Sequence variants of an antibody Fv against the RNA-binding protein KhpA

The target was the RNA-binding protein KhpA, and the binder was an antibody Fv with a heavy chain (H:) and a light chain (L:), each numbered sequentially.

Target sequence: MLEEALEHLVKGIVDNPDDVQVASRNLRRGRVLEVRVHPDDLGKVIGRNGRTARALRTVVGAIGGRGVRVDLVDVDHVR

Starting binder sequence: VH: QVQLQESGPGLVKPSETLSLTCAVSGHSIGSISILGWIRQPPGRGLEWIGSILNNGDTWTNPSLKSRATISVDTSKNQFSLKLNSVTAADTAVYYCARRYSLQSGFEYWGQGTLVTVSS VL: DIQLTQSPSFLSASVGDRVTIICRASQGVDGDLAWYQQKPGKAPKLLIYAADELESGVPSRFSGSGSGTEFTLTISSLQPEDFATYYCQQSNYLSITFGQGTKVEIK

Predicted starting complex, target first:
């Protein structure tokens, strides 16, 4: 599953892998994978100049297709 | 309920530093928070100044990057803006705001504070 | 650097009219596009996120649509309280840009 693949990649990046959560939301414009990480790890997932977050979106787009997006979401926020 | 409140001097002299603080209540900055400063000159549109994460990482509007510093103090649940070398063009209502994700809009806004740059 | 241009900049309409505001981006928006309402003397209020998702507590007469470089905010039946200025905003990664705004007046 695409969620499990993204979770695996993010766990490889962060210092707190047990706090990584990936959930799927279906929006009108397509599927969004919502990534939640420990607060101390958000900067690692973004990377310098956003390079890591962009790379994650590129990989997810290549595997999951054009309509799939990735968003980094506050762990305490539920929509 | 999350609330944001701007504070700081309403009048700043040209060439001096504009300094504002945003107090956050109902939510800890120690969790993931993407906090921002936005300004609006009277009768004009909105301009993003910059954003900050709880760990201190910042992104700043390129037009303001040389003059603007955004910082966070998680122990006080506050974040701040300093804008150096102000001119009359920096007269605006200044808002602090919070977004819950990297790609979302700002869900919570402060009431705004007018800062006038005048001799 | 993504620039957002709204059209029209100003619009006058009657209560009950269908109102459409367009936001055009200088390049494709990969992230979410948001719409805000701002009334005089108040902070902006988020209406729409993710181009077409309605924020909690916002009346259902508001809707959003679009993708790529063109996005639309629609008010299906204009009400007197909808007098305001409307802004679009993109939030692609580290950079945030607002449109110049559309002022809506009620006749």

All structures and outcomes reported here were computed by a structure prediction model, and none was measured in an assay.

The first variant carried H:G30D in CDR-H1, H:S104L in CDR-H3 and L:Y49L in the light-chain framework. In the parent sequence, H:Gly30 lightly touched target Pro39, H:Ser104 lightly touched target Arg79, and L:Tyr49 packed against Arg79. When the three mutations were introduced into the parent sequence, predicted binding to KhpA declined, and the parent was kept. H:Asp30 still only grazed Pro39, H:Leu104 made slight contact with target Asp71, and L:Leu49 had no lasting contact. Loss of the aromatic ring beside Arg79 may have contributed, but the three changes were not separated.

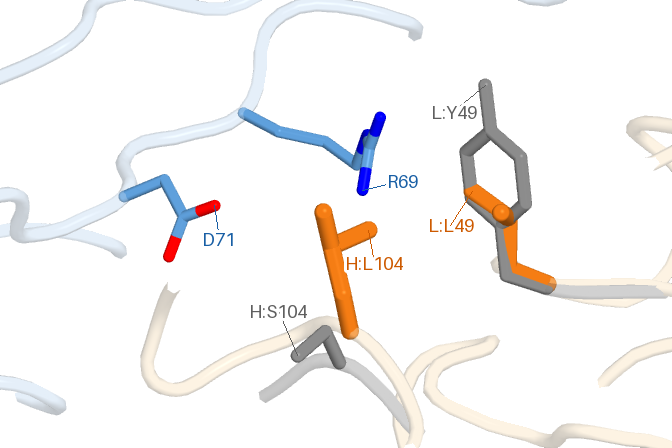
L:Y49L and H:S104L near target Arg69 and Asp71, with the old binder laid onto the new pose; old side chains are gray, new ones orange and target residues blue. Here and below, any dashes link polar atoms that lie close in one sampled model; some don't hold up in repeat predictions, and the text doesn't count them.

The second variant combined H:Q103E in CDR-H3 with L:Y93L and L:L94F in CDR-L3. H:Gln103 had packed on target Asp71 and bonded to it through its backbone. L:Tyr93 had packed on Ala53, Arg54 and Arg57, and L:Leu94 on Asn49 and Gly50. The set was, as predicted, close to a non-event for binding, and the parent sequence stayed in place. H:Glu103 gained a salt bridge with target Arg69 but also sat near the like-charged Asp71, and these effects may have offset each other. L:Leu93 lost Arg57 and touched Gly50, while L:Phe94 kept only Asn49.

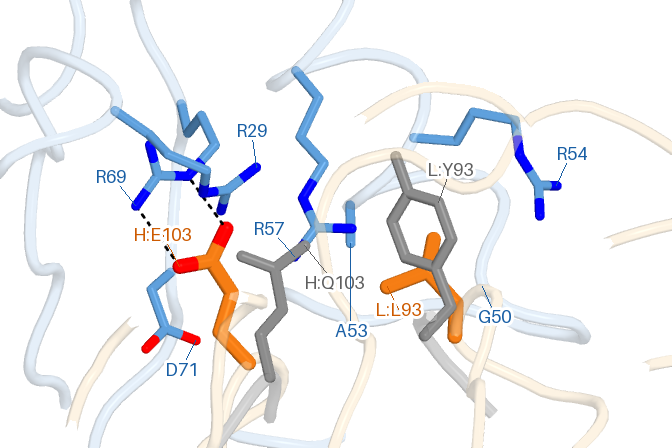
H:Q103E and L:Y93L, with target Arg29, Gly50, Ala53, Arg54, Arg57, Arg69 and Asp71.

The third variant contained H:I32L in CDR-H1, L:E55D in CDR-L2 and L:Y93K in CDR-L3. H:Ile32 had packed on target Val37, His38, Pro39, Leu42 and Asp74; L:Glu55 had no steady contact; L:Tyr93 had packed on Ala53, Arg54 and Arg57. For predicted binding to the target, the combination was roughly neutral, and the parent sequence was retained. H:Leu32 packed on Leu42, Val73 and Asp74, L:Asp55 lightly touched Arg79, and L:Lys93 lay near the like-charged Arg54. The similar size and polarity of isoleucine and leucine may explain why little was lost at H:32.

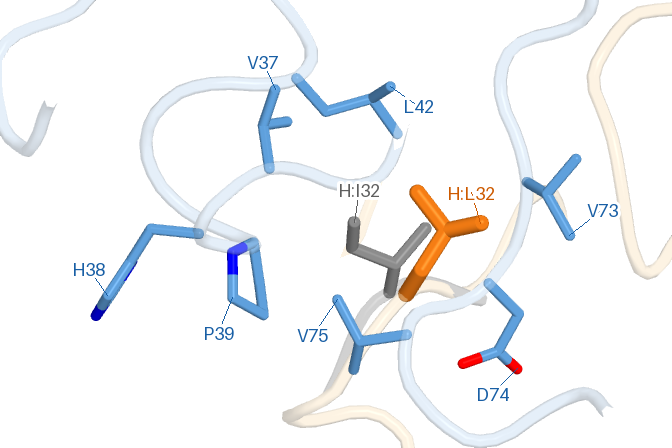
H:I32L, with target Val37, His38, Pro39, Leu42, Val73, Asp74 and Val75.

The fourth variant brought together H:L102G in CDR-H3, L:E53Y in CDR-L2 and L:Y93L in CDR-L3. H:Leu102 had packed on target Ile46 and Leu72, with backbone hydrogen bonds to Asp71 and Leu72. L:Glu53 had packed on Leu27, and L:Tyr93 on Ala53, Arg54 and Arg57. The modelled set appeared to impair binding severely, and the parent sequence was kept. The model could not place the complex reliably, so no new contacts can be described. Removal of the large nonpolar side chain at H:102 is a plausible cause, but L:E53Y was not tested separately. L:Y93L had also occurred in the roughly neutral second variant.

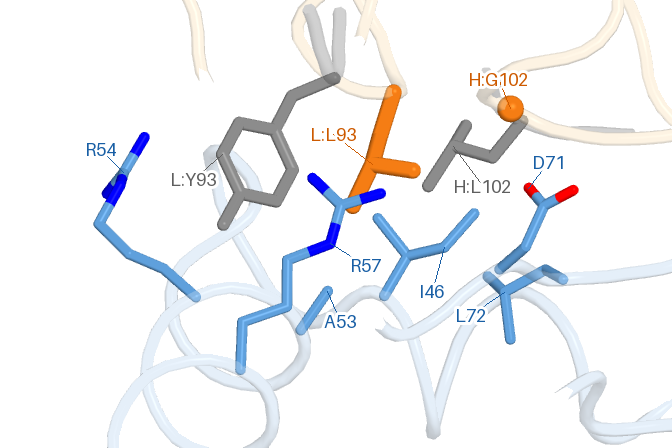
H:L102G and L:Y93L, with target Ile46, Ala53, Arg54, Arg57, Asp71 and Leu72.

The fifth variant carried H:W59Y in CDR-H2, H:Q103Y in CDR-H3 and L:G31S in CDR-L1. H:Trp59 had packed on target Ile46, H:Gln103 had packed on Asp71 and bonded to it through its backbone, and L:Gly31 had lightly touched Arg29 and Arg69. Following these mutations, the complex was predicted to be far more stable, and all three were carried forward in the new parent sequence. H:Tyr103 kept its Asp71 contacts and also packed on Arg57, while H:Tyr59 and L:Ser31 made only slight contacts with Ile46 and Arg69. H:Tyr100 additionally reached Val73 and Arg79. The larger aromatic side chain at H:103 may have helped, although its effect was not isolated.

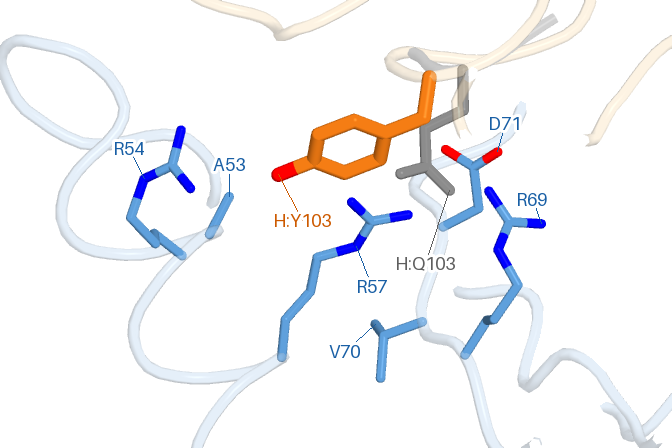
H:Q103Y, with target Ala53, Arg54, Arg57, Arg69, Val70 and Asp71.

The sixth variant contained H:S33H in CDR-H1 and H:L53E and H:Y59P in CDR-H2. H:Ser33 had lightly touched target Asp74, H:Leu53 had packed on Leu42, and H:Tyr59 had grazed Ile46. With these changes made in the binder, predicted binding went down sharply, and the parent sequence was kept. H:His33 still touched Asp74 lightly, H:Glu53 exchanged its Leu42 packing for a slight contact with Ile46, and H:Pro59 had no steady contact. A charged side chain probably suited the nonpolar Leu42 surface poorly, though the other mutations may also have contributed.

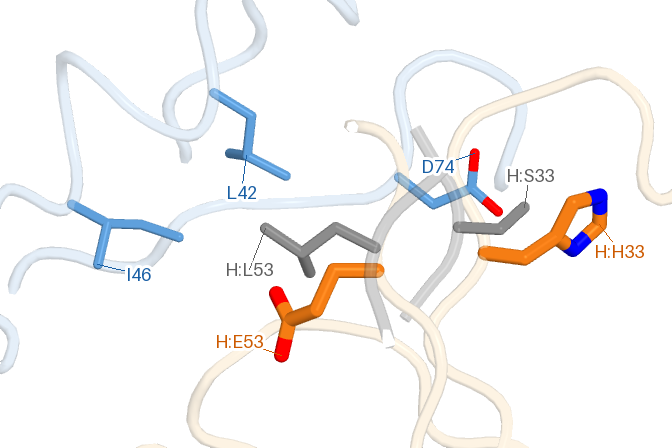
H:L53E and H:S33H, with target Leu42, Ile46 and Asp74.

The seventh variant combined H:I32Y in CDR-H1 with H:Y59W and H:Y103Q, which restored the starting residues in CDR-H2 and CDR-H3. H:Ile32 had packed on target Pro39, Leu42 and Asp74, H:Tyr59 had grazed Ile46, and H:Tyr103 had packed on Arg57 and Asp71. When this set entered the parent sequence, predicted binding declined, and the parent was retained. H:Tyr32 packed on Leu42, Val73 and Asp74, and its side chain bonded to the backbone of Leu72. H:Trp59 packed on Ile46, but H:Gln103 kept only Asp71. The lost Arg57 contact is one possible reason; a salt bridge between L:Asp32 and Arg69 also disappeared.

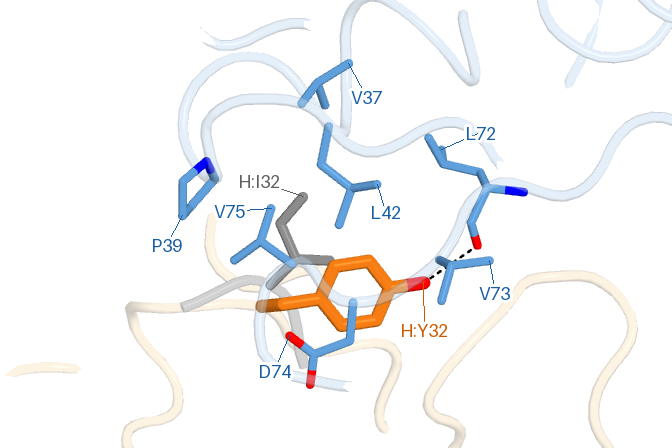
H:I32Y, with target Val37, Pro39, Leu42, Leu72, Val73, Asp74 and Val75.

The eighth variant carried H:S31D in CDR-H1, L:D32S in CDR-L1 and L:Y93W in CDR-L3. H:Ser31 had hydrogen-bonded to target Asp76, L:Asp32 had formed salt bridges with Arg57 and Arg69, and L:Tyr93 had packed on Arg54. The set was predicted to be a heavy loss for binding, and the parent sequence remained in use. H:Asp31 now lay near the like-charged Asp76, and L:Ser32 had no steady contact. L:Trp93 packed on Ala53, Arg57 and Leu72. The unfavorable charge changes at H:31 and L:32 probably contributed, but their separate effects are unknown.

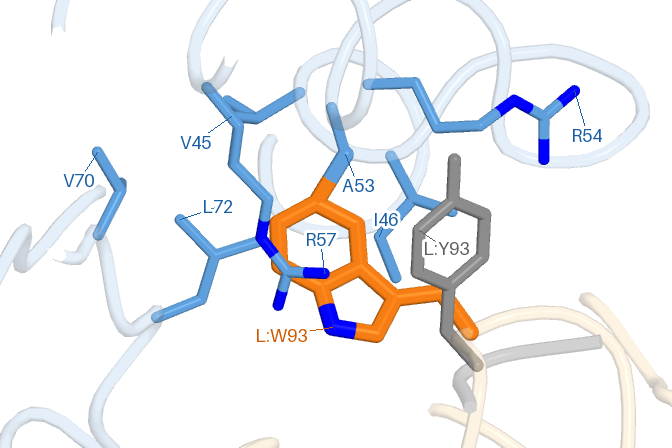
L:Y93W, with target Val45, Ile46, Ala53, Arg54, Arg57, Val70 and Leu72.

The ninth variant contained H:Y103K in CDR-H3 and L:Y93T and L:L94E in CDR-L3. H:Tyr103 had packed on target Arg57 and Asp71 and bonded to Asp71 through its backbone. L:Tyr93 had packed on Arg54, and L:Leu94 on Asn49. For predicted binding to the target, the combination was strongly detrimental, and the parent sequence was kept. No trustworthy arrangement of the complex emerged, leaving the new contacts unknown. A positive charge at H:103, near Arg57, may have been unfavorable, but the result cannot be assigned to one mutation.

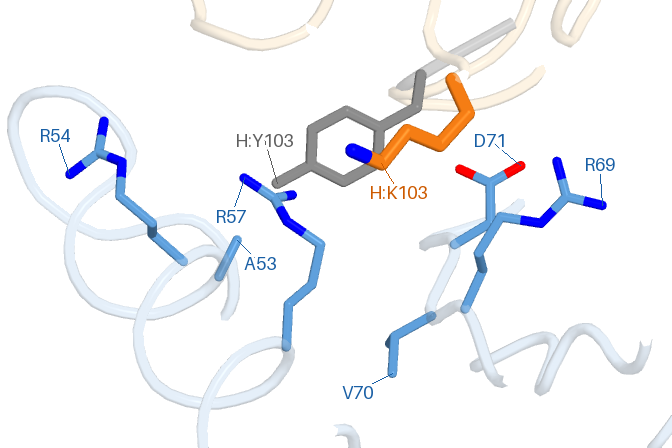
H:Y103K, with target Ala53, Arg54, Arg57, Arg69, Val70 and Asp71.

The tenth variant brought together H:I32Y in CDR-H1, L:D32I in CDR-L1 and L:A50E in CDR-L2. H:Ile32 had packed on target Pro39, Leu42 and Asp74, L:Asp32 had formed salt bridges with Arg57 and Arg69, and L:Ala50 had grazed Arg69. The modelled set appeared to leave binding about unchanged, and the parent sequence stayed in place. H:Tyr32 packed on Leu42, Val73 and Asp74, and L:Ile32 packed on Arg57. L:Glu50 formed salt bridges with Arg57 and Arg69, despite lying near Asp71. Its negative charge may have compensated for the one removed at L:32.

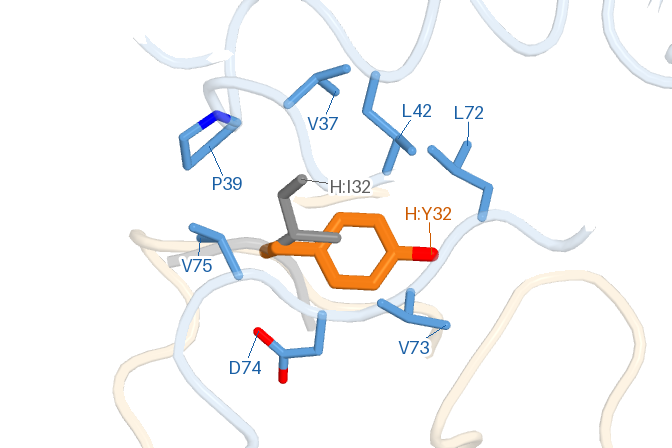
H:I32Y, with target Val37, Pro39, Leu42, Leu72, Val73, Asp74 and Val75.

The eleventh variant combined H:I32L in CDR-H1, H:Y100T in CDR-H3 and L:L94A in CDR-L3. H:Ile32 had packed on target Pro39, Leu42 and Asp74, and L:Leu94 on Asn49. H:Tyr100 had hydrogen-bonded to Glu34 and Arg36, packed on Glu34, Val73, His77, Val78 and Arg79, and paired with Asp74 backbone to backbone. Following these mutations, the complex was predicted to be about equally stable, and the parent sequence was retained. H:Thr100 kept the backbone pairing and contacted only His77 otherwise. H:Leu32 made slight contacts, and L:Ala94 still packed on Asn49. The contacts do not explain why so much lost packing cost so little.

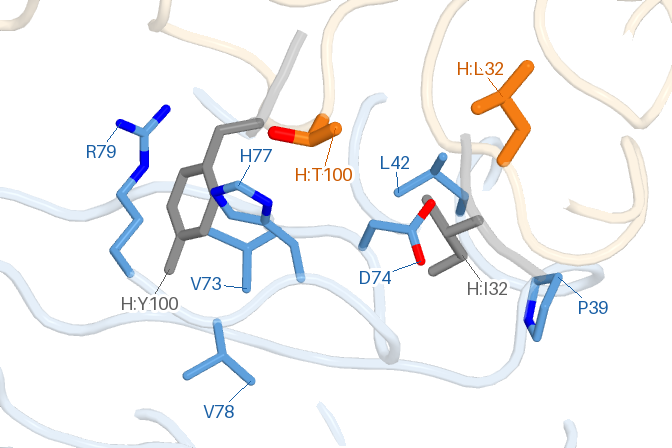
H:Y100T and H:I32L, with target Pro39, Leu42, Val73, Asp74, His77, Val78 and Arg79.

The twelfth variant carried H:S33P in CDR-H1, H:Y103Q in CDR-H3 and L:N92D in CDR-L3. H:Ser33 had grazed target Asp74, H:Tyr103 had packed on Arg57 and Asp71, and L:Asn92 had hydrogen-bonded to Arg54. With this set made in the binder, predicted binding fell steeply, and the parent sequence was kept. H:Pro33 packed on Leu42 and Asp74, H:Gln103 retained both earlier partners, and L:Asp92 had no steady contact. H:Leu53 also lost Leu42, and L:Asp32 lost its salt bridge with Arg69. These losses fit a decline but do not clearly account for its size.

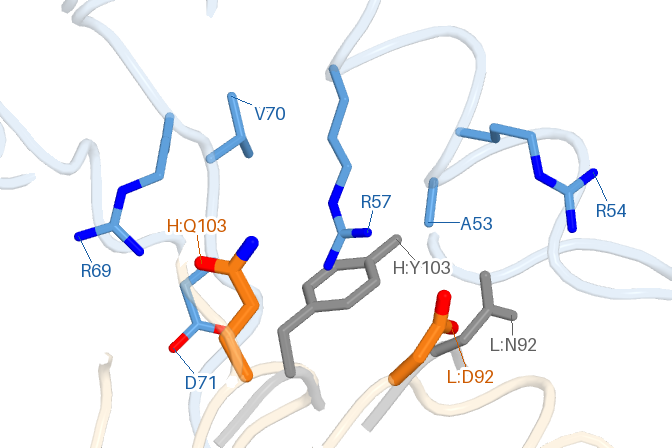
H:Y103Q and L:N92D, with target Ala53, Arg54, Arg57, Arg69, Val70 and Asp71.

The thirteenth variant contained H:I32G in CDR-H1, H:N55S in CDR-H2 and L:Y93M in CDR-L3. H:Ile32 had packed on target Pro39, Leu42 and Asp74, H:Asn55 had grazed Gly43, and L:Tyr93 had packed on Arg54. When these mutations were introduced into the parent sequence, predicted binding improved, and all three were carried forward. H:Gly32, H:Ser55 and L:Met93 each made only slight contacts. Elsewhere, H:Ile34 now packed on Leu42 and H:Tyr59 on Ile46, while L:Asp30 formed a salt bridge with Arg57. The smaller residue at H:32 may have given H:Ile34 room to reach Leu42.

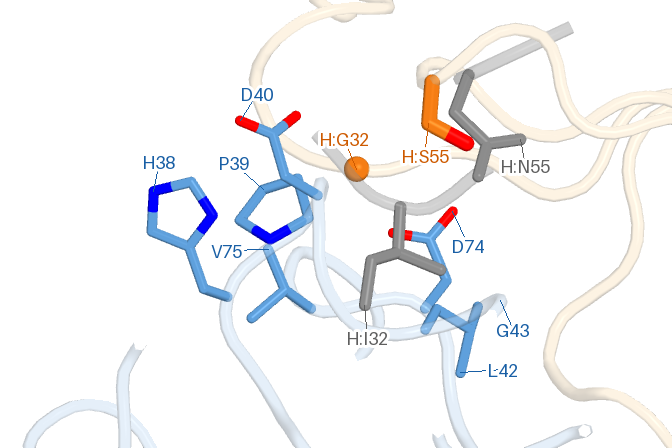
H:I32G and H:N55S, with target His38, Pro39, Asp40, Leu42, Gly43, Asp74 and Val75.

The fourteenth variant combined H:S33G in CDR-H1, H:D57T in CDR-H2 and H:E107G in CDR-H3. H:Ser33 had grazed target Asp74 and H:Asp57 had grazed Gly43. H:Glu107 had packed on and hydrogen-bonded to His77, with a salt bridge to Arg79. The set was predicted to be nearly a non-event for binding, and the parent sequence stayed in place. H:Gly33 still grazed Asp74, whereas H:Thr57 and H:Gly107 had no steady contacts. New hydrogen bonds from H:Asn54 to Asp40 and from L:Tyr49 to Arg79 may have offset the lost polar contacts.

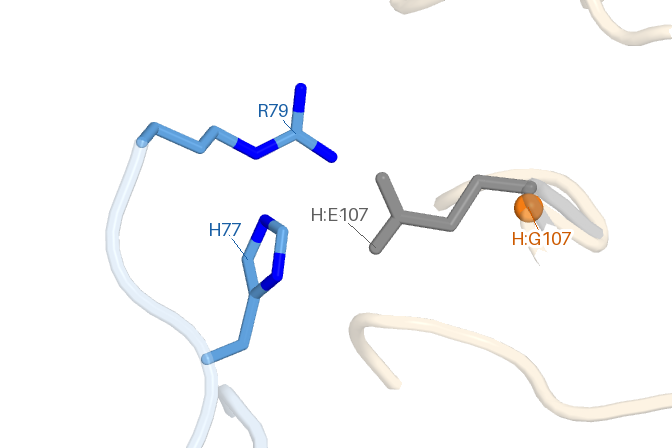
H:E107G, with target His77 and Arg79.

The fifteenth variant carried H:G30K and H:S33G in CDR-H1 and H:R99K in CDR-H3. H:Gly30 had grazed target Pro39, H:Ser33 had grazed Asp74, and H:Arg99 had lightly touched His77. For predicted binding to the target, the combination was beneficial, and all three mutations were carried forward. H:Lys30 still grazed Pro39, H:Gly33 formed a backbone hydrogen bond to Asp74, and H:Lys99 had no steady contact. H:Leu102 regained its backbone bond to Asp71, but H:Tyr100 lost its backbone pairing with Asp74. The new backbone bonds may have helped, though no single mutation can be credited.

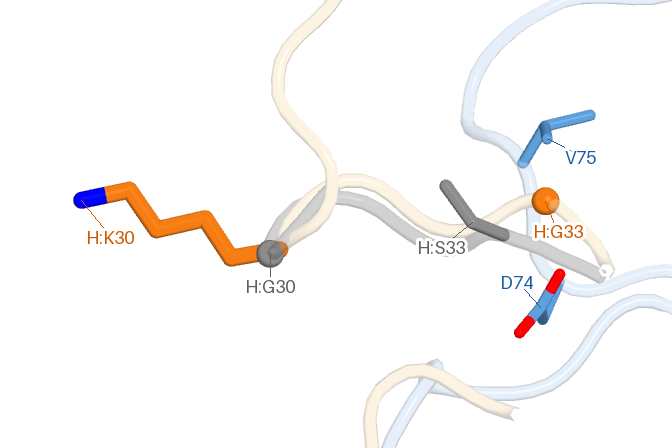
H:S33G and H:G30K, with target Asp74 and Val75.

This fifteenth variant was the best sequence overall and was predicted to bind far better than the starting design.

Best binder sequence: VH: QVQLQESGPGLVKPSETLSLTCAVSGHSIKSGGILGWIRQPPGRGLEWIGSILNSGDTYTNPSLKSRATISVDTSKNQFSLKLNSVTAADTAVYYCARKYSLYSGFEYWGQGTLVTVSS VL: DIQLTQSPSFLSASVGDRVTIICRASQGVDSDLAWYQQKPGKAPKLLIYAADELESGVPSRFSGSGSGTEFTLTISSLQPEDFATYYCQQSNMLSITFGQGTKVEIK

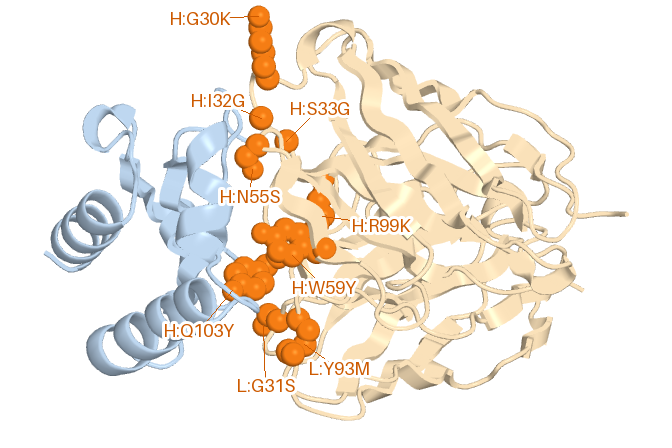
The whole final complex, with the target pale blue, the binder pale orange and the side chains that differ from the start shown as orange spheres.

For this target, the predictions favored a nonpolar heavy-chain core: H:Leu102 against Ile46 and Leu72, and H:Leu53 and H:Ile34 against Leu42. Glycine at H:102 and glutamate at H:53 are best avoided, although each was tested only alongside other mutations. Tyrosine at H:103 was favored beside Arg57 and Asp71. Glutamine there appeared in two losing sets and lysine in another, but none isolated the position. H:Tyr100 made many contacts, yet threonine was tolerated in one set.

In CDR-H1, glycine at H:32 and H:33 occurred in improved sets, with H:S33G also in a neutral one. Leucine and tyrosine at H:32 gave mixed or neutral results, while histidine and proline at H:33 accompanied large losses. An acidic residue at H:31 is a doubtful choice near Asp76.

The light chain is best kept acidic where it faces the target's arginines: L:Asp30 and L:Asp32 toward Arg57, L:Asp52 toward Arg29, and L:Glu55 toward Arg79. Loss of the acid at L:32 was tolerated when L:Glu50 was added. L:Tyr49 is worth keeping for its contacts with Arg25 and Arg79. L:93 seemed permissive, since leucine, lysine and methionine all appeared in sets that held steady or improved.